Client: What surface of the target does the binder cover?

Consultant: The target is a DUF1993 domain-containing protein from Sordariales, possibly just one domain of it. The binder, a helical miniprotein of 68 residues, covers a hydrophobic patch on its helices, a charged rim and a neighbouring stretch of strand and loop. All structures and binding outcomes here are computational estimates, and none has been measured.

Client: This is the target: MAPSFSVWETSFGQYIPGLQALVHILQKAETTATPELKSSLPEARLAPDMLPLKFQVQFLSNVVFKTRERLTGGKTDGLKTEGNETTLADLIVTAEKTLELAKSVTPEEVDDAADREAQIMMGKRGTITTHGRGYVFGYGIPNFYFHLSTAYAILRKEGIEIGKSDYLAPFVSPFGEPVPDAAS

And this is the starting binder, our first parent sequence: GSSIEDELRAEVKELLKKAEEKGAPQSIINRLKEHLELLDMANKYPWYAESIIDFVQEQAEIIKKKLQ

Backbone model:
Amino acid sequence: MAPSFSVWETSFGQYIPGLQALVHILQKAETTATPELKSSLPEARLAPDMLPLKFQVQFLSNVVFKTRERLTGGKTDGLKTEGNETTLADLIVTAEKTLELAKSVTPEEVDDAADREAQIMMGKRGTITTHGRGYVFGYGIPNFYFHLSTAYAILRKEGIEIGKSDYLAPFVSPFGEPVPDAAS
Amino acid sequence: GSSIEDELRAEVKELLKKAEEKGAPQSIINRLKEHLELLDMANKYPWYAESIIDFVQEQAEIIKKKLQ
Repeated sequence: MAPSFSVWETSFGQYIPGLQALVHILQKAETTATPELKSSLPEARLAPDMLPLKFQVQFLSNVVFKTRERLTGGKTDGLKTEGNETTLADLIVTAEKTLELAKSVTPEEVDDAADREAQIMMGKRGTITTHGRGYVFGYGIPNFYFHLSTAYAILRKEGIEIGKSDYLAPFVSPFGEPVPDAAS
Repeated sequence: GSSIEDELRAEVKELLKKAEEKGAPQSIINRLKEHLELLDMANKYPWYAESIIDFVQEQAEIIKKKLQ
């Protein structure tokens, strides 16, 4: 009777609206940018030592796939791209396929993972051993939002006309009507 | 000892060498060079390591097949 923690709601339940936001802002860039801007956007970055838009999207996608792998005990099948994205249109396809994957994950597949062992790879420093709950709250979710927010910021910096509502609307819409940006 | 990044870096360097020897398309060569740069990023910023290593491992397998 008491509410229990849902790994699905706290992971894929967040990834889905986040991916919807990502698809939306990338589509806005595709439809509103000049040809010159569209061609440069995949390589655009916030700082010289930060990853460009193409890798922000690719690694956001990897976080979603990796979360599924960790929480389902090794499932790696799915709708992946070849990973050679070079155009904005390619990045939209990556985001859309990742959204399809996220939607395909059921609570039954992942909810019992909360207390199962999970690992975070740290490269040369080895791995951090945690549990499904720790993976989601300590790594998956923060990492997902880092890449999503960075992708948003790159697009905004480059002049794509997106605002806070373009980001929040998919998160809010199941629970209420979105309020338009002040400029509209 | 040898880390996953070090082993993967050696594999990517070998693939790059093979790609250059076989006259592979410049796009393949550029991708392999970019993967080496990503592995340097994983070494410098370990919080990227899971994403980078997984991505480069998958890319190495794809490119290995293309060079056959």

What does L38F do in the binder's second helix?

Consultant: That design ranks far worse. Leucine rests against target F55 and F59, and phenylalanine also reaches L51. However, binder Y48 loses target L51 and binder S51 loses target F59, suggesting that the ring crowds its neighbours.

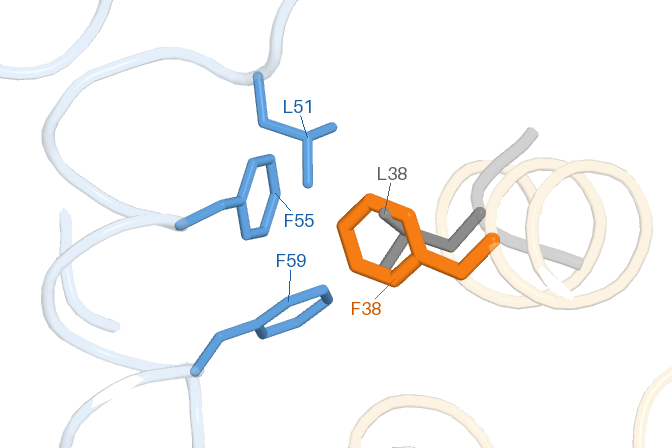
L38F beside target L51, F55 and F59, with the old side chain gray, the new one orange and target residues blue. The close-ups each come from a single predicted structure, whose polar contacts are dashed; the description keeps to bonds found in a majority of the models.

Client: And Q59E, in the third helix?

Consultant: It is predicted to diminish binding. Glutamine hydrogen bonds to the backbone of target E82 and lies against G83, whereas glutamate holds no lasting contact. Its side chain cannot donate a hydrogen bond, and its charge may be unwelcome near E82.

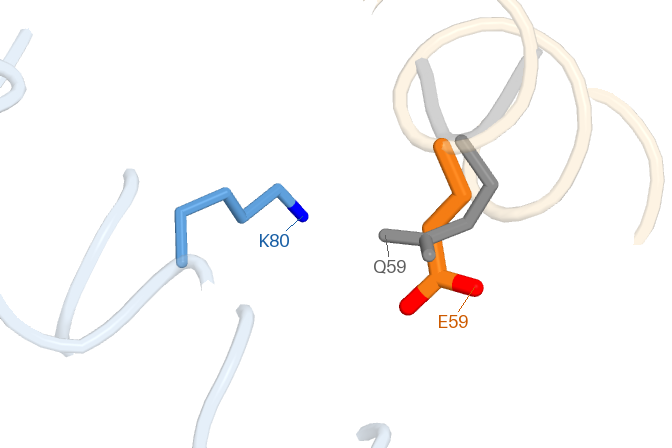
Q59E near target K80, with the old binder superimposed on the new pose.

Client: What about the binder's F55H?

Consultant: It ranks better and becomes the parent sequence. Phenylalanine touches target F55, Q58, F59 and G83, while histidine keeps only the aromatic partners. Fewer contacts hardly explain a gain, though a smaller, more polar ring may suit the edge of the hydrophobic patch.

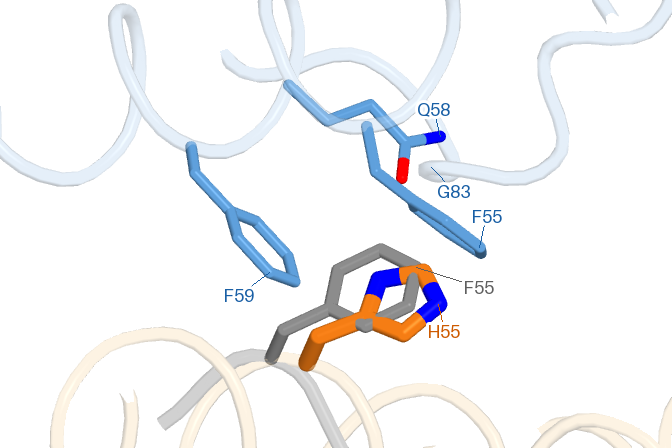
Binder edit F55H with target F55, Q58, F59 and G83.

Client: How do P46E and I53T fare together?

Consultant: The pair ranks far worse. In the third helix, E46 forms a salt bridge with target R125 but gives up proline's packing on M122, and T53 loses isoleucine's contact with target M121. Lost hydrophobic cover over these methionines may outweigh the charge pair, though neither edit can be blamed separately.

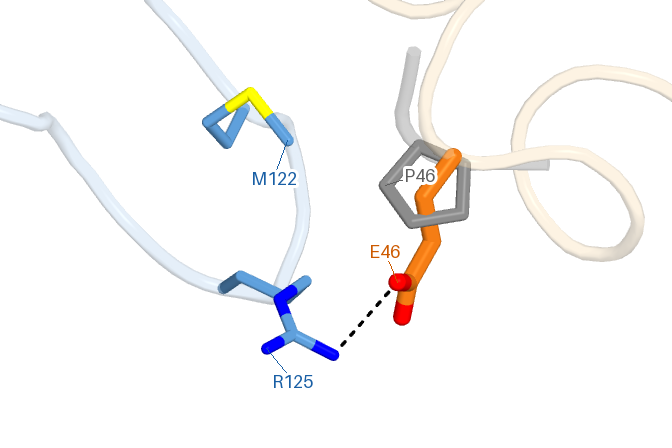
P46E with target M122 and R125.

Client: What happens with N43K?

Consultant: Predicted binding drops sharply. In this parent, the second helix's N43 only grazes target K124 and R125, and lysine makes no stable contact. So little contact is lost that repulsion from those positive residues is a plausible cause.

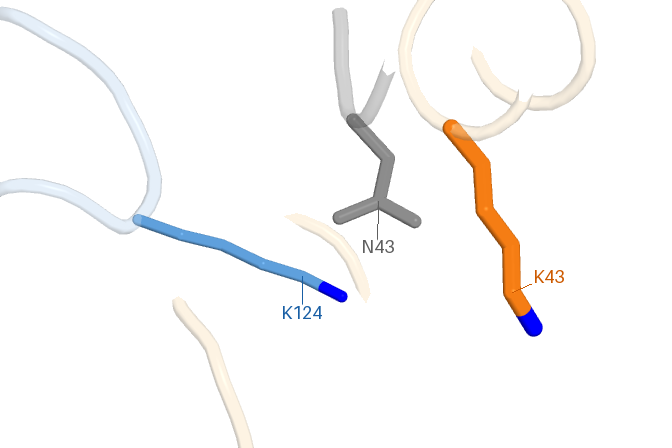
N43K near target K124.

Client: And E5Y, D54R and E58M combined?

Consultant: This design ranks much worse. In the first helix, Y5 still touches target G123 and K124 but loses the hydrogen bond to the K124 backbone. In the third, R54 keeps a hydrogen bond to target N62 and reaches F65, but sacrifices the salt bridge with K66. M58 likewise gives up a salt bridge with target K80. Removing acids that face lysines probably hurts, though the individual costs are unknown.

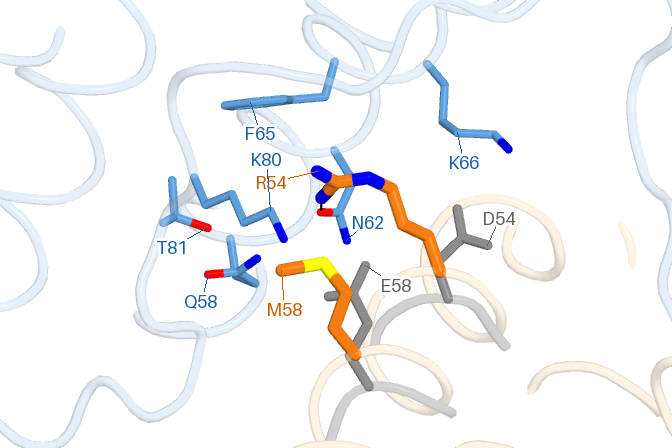
D54R and E58M with target Q58, N62, F65, K66, K80 and T81.

Client: What about E14S, W47Y and S51P?

Consultant: Together they are predicted to boost binding, and all three enter the parent sequence. Position 14 has no steady target contact before or after. Y47 keeps tryptophan's packing on target M122 and Y139 but not I128. P51 stays against target F59 and N62, without serine's hydrogen bond. Proline might steady the early part of the third helix, but the contacts neither explain the gain nor single out an edit.

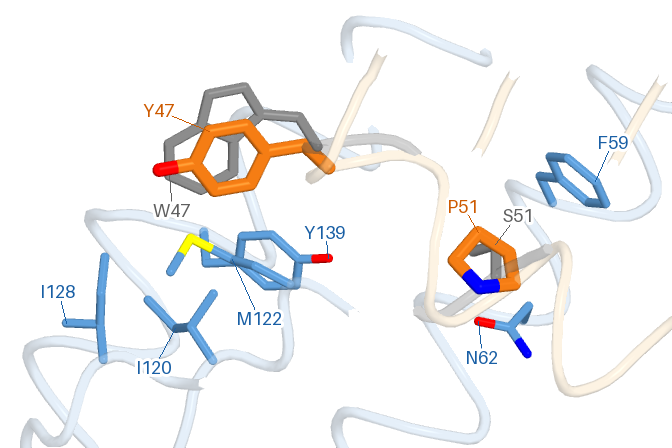
W47Y and S51P with target F59, N62, I120, M122, I128 and Y139.

Client: How does A49G do, on that same helix?

Consultant: It ranks worse. Alanine only brushes target M122 and G123, and glycine brushes M121. With so little change at the interface, glycine's tendency to loosen helices is a likely explanation.

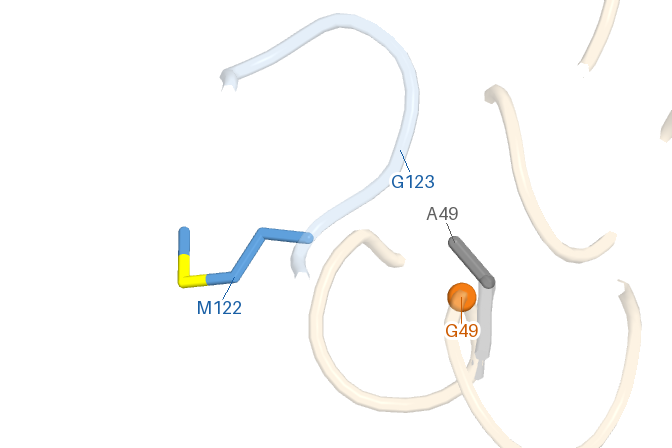
A49G beside target M122 and G123.

Client: And E5D, D6Y and P51R?

Consultant: They are predicted to diminish binding greatly. R51 keeps target F59 and N62, reaches V63 and hydrogen bonds to N143 and H147. Meanwhile D5 and Y6 both let go of target K124, losing a backbone hydrogen bond and a salt bridge respectively. Arginine's extra contacts do not rescue the combination, but its own effect is unresolved.

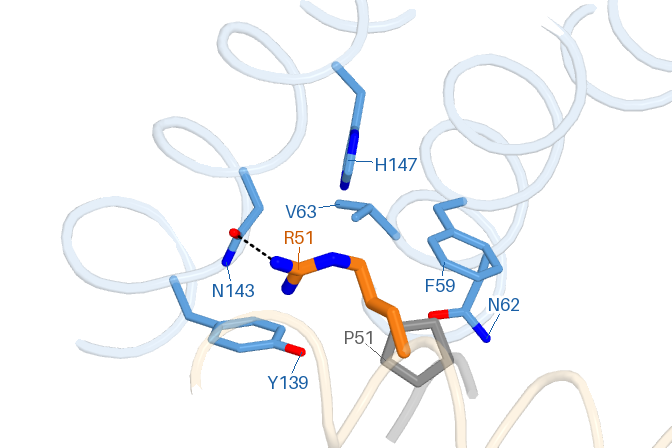
P51R with target F59, N62, V63, Y139, N143 and H147.

Client: What does R31L do alongside L38F?

Consultant: The result ranks far worse. In the second helix, L31 loses arginine's contact with target N84. F38 adds target L51 to leucine's contact with F55, but binder E34 loses both its salt bridge with target K54 and its packing on F55. This fits the earlier suggestion of crowding, although R31L may contribute.

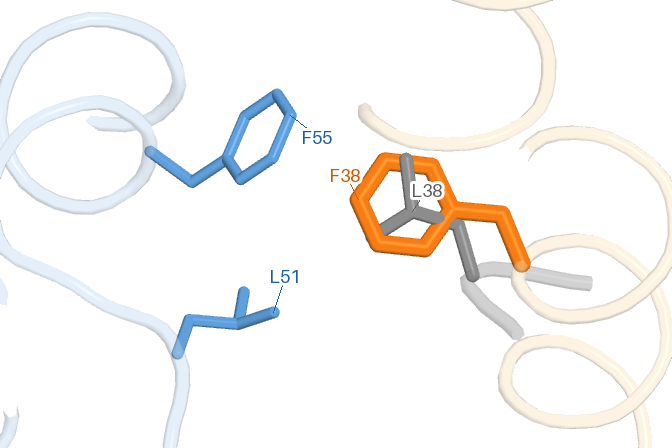
L38F with target L51 and F55.

Client: What about H55L?

Consultant: It ranks about the same, so histidine stays. Both side chains lie against target F55, and leucine trades a hydrogen bond with Q58 for contact with G83. Since histidine outranks phenylalanine and leucine matches histidine, moderate size may matter more here than polarity.

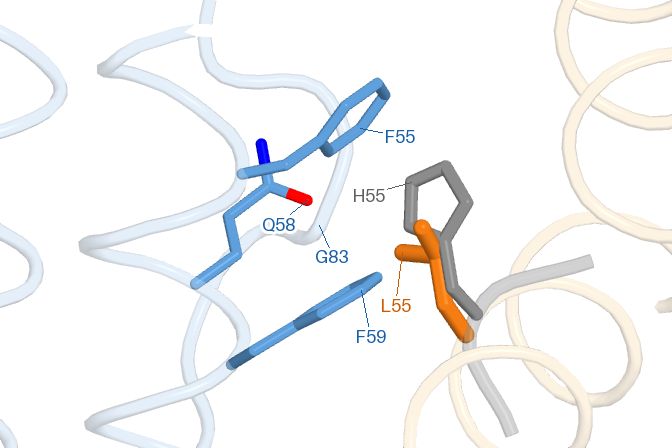
H55L with target F55, Q58, F59 and G83.

Client: And D6Y alone?

Consultant: It ranks far worse. Aspartate's salt bridge with target K124 disappears, tyrosine finds no lasting partner, and binder S3 and E5 stop packing on that lysine. The ring may unsettle this whole end of the first helix. This edit could also account for the decline in the design containing P51R.

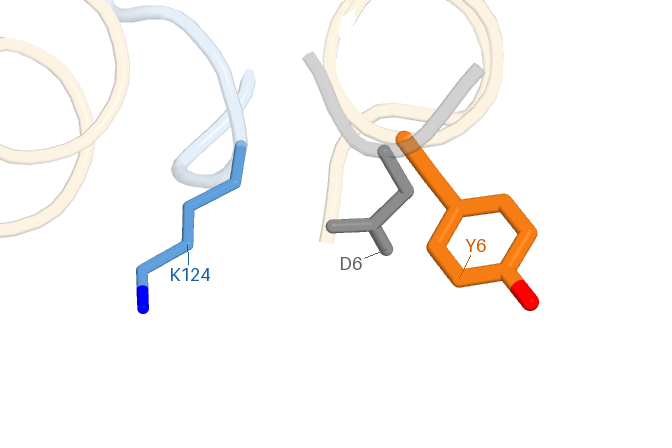
D6Y near target K124.

Client: How do R31W, M41E and E50L fare?

Consultant: That design ranks far worse and has no reliable predicted pose, so I can only describe the parent. There, R31 touches target N84, M41 lies on L51, and E50 packs on K66 and M121 while forming a salt bridge with R70. Placing a charge beside L51 and removing one beside R70 could both be costly.

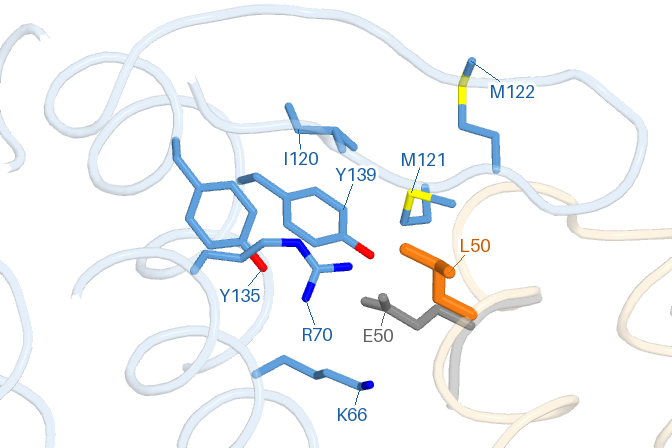
E50L with target K66, R70, M121 and nearby residues, the variant being superimposed on the earlier design's pose.

Client: What about M41H with A49T?

Consultant: The pair is predicted to boost binding and joins the parent sequence. H41 preserves methionine's contact with target L51, and T49 settles against M122, which alanine only brushes. Binder L38 also gains target L51, and Y48 gains H147. Closer packing may explain the improvement, with the credit undivided. Binder D6 loses its salt bridge with target K124, so that bridge appears dispensable here.

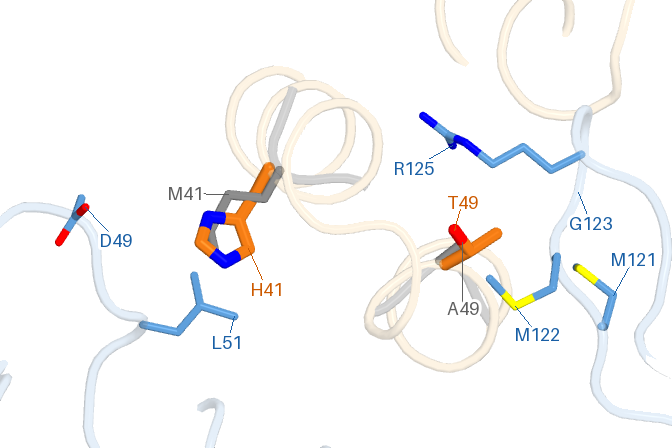
A49T and M41H with target D49, L51, M121, M122, G123 and R125.

Client: And E34R, N43S and Y47P?

Consultant: Predicted binding falls steeply. R34 replaces a like-charge encounter with target E43 by a salt bridge, but loses the bridge with K54 and sits near the positive K54 and R45. S43 drops the hydrogen bonds that N43 makes in this parent to target K124 and R125. P47 keeps target M122 and adds a backbone hydrogen bond to Y139. The losses seem to dominate, but no edit is isolated.

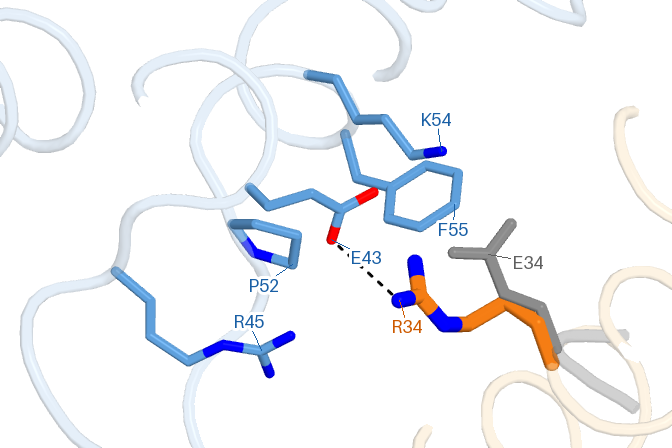
E34R with target E43, R45, P52, K54 and F55.

Client: What does L38A do?

Consultant: It ranks much worse. Alanine keeps target F55 but loses L51, and binder N43 and P46 lose contacts with target R125. New salt bridges elsewhere, including D6 with target K124, do not compensate. Alanine probably leaves the hydrophobic patch underfilled.

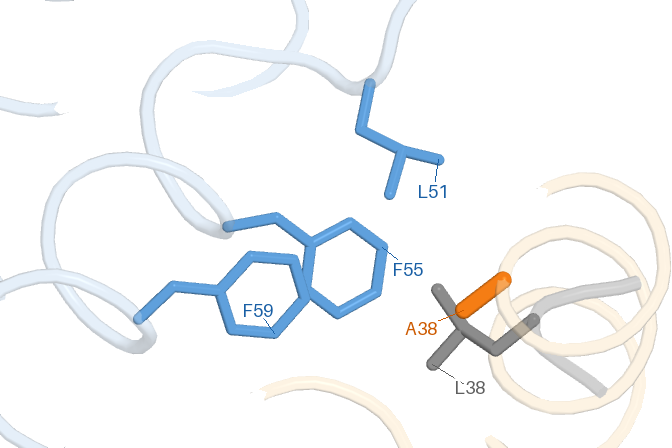
L38A with target L51, F55 and F59.

Client: And L38D?

Consultant: It also ranks far worse, and its pose is too uncertain to interpret. Leucine lies against target L51 and F55, where a carboxylate would presumably shed water without finding a partner.

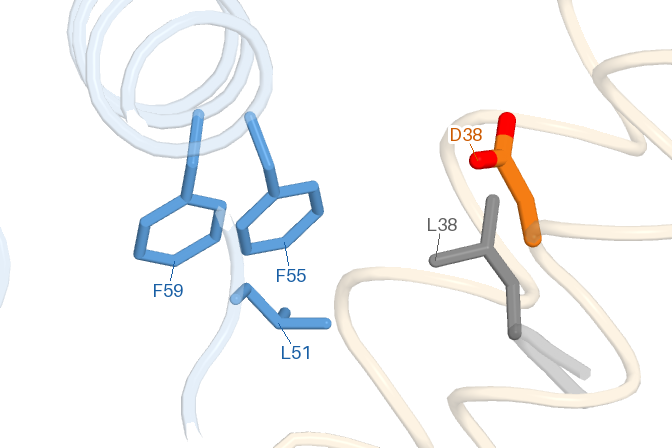
L38D with target L51, F55 and F59.

Client: Which design is best overall?

Consultant: The one carrying E14S, M41H, W47Y, A49T, S51P and F55H. It ranks far better than the start, and its interface is predicted with confidence.

Its sequence is: GSSIEDELRAEVKSLLKKAEEKGAPQSIINRLKEHLELLDHANKYPYYTEPIIDHVQEQAEIIKKKLQ

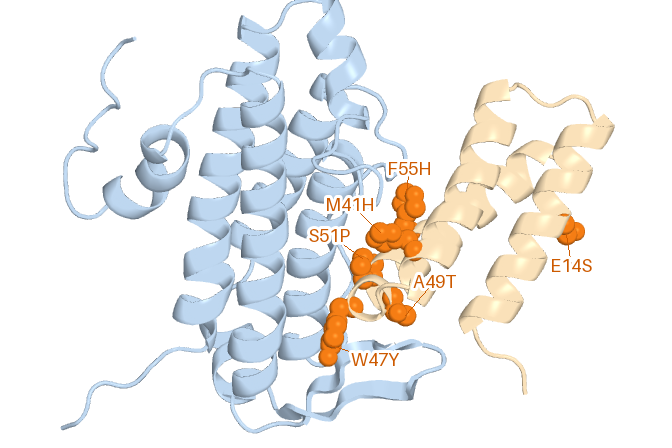
The whole final complex, with the target pale blue, the binder pale orange and side chains that differ from the start as orange spheres.

Client: So what does this target want from a binder?

Consultant: The predictions favor snug packing over target L51, F55 and F59. Binder position 38 prefers leucine to larger, smaller or charged replacements, with H41, Y48, P51 and I52 completing the cover. At binder position 55, histidine or leucine serves. Target M121 and M122 are covered by binder I53, Y47 and T49.

Around that core, the predictions favor keeping binder acids E34, E50 and D54 opposite target K54, R70 and K66, and E5 beside K124, although that evidence comes from combined edits. They also favor neutral amides at binder positions 43 and 59, which can hydrogen bond to the target's rim. Avoid lysine at 43, glutamate at 59, glycine at 49 and tyrosine at 6. Extra contacts alone are a poor guide, since several designs gain them while disturbing their neighbours and rank worse.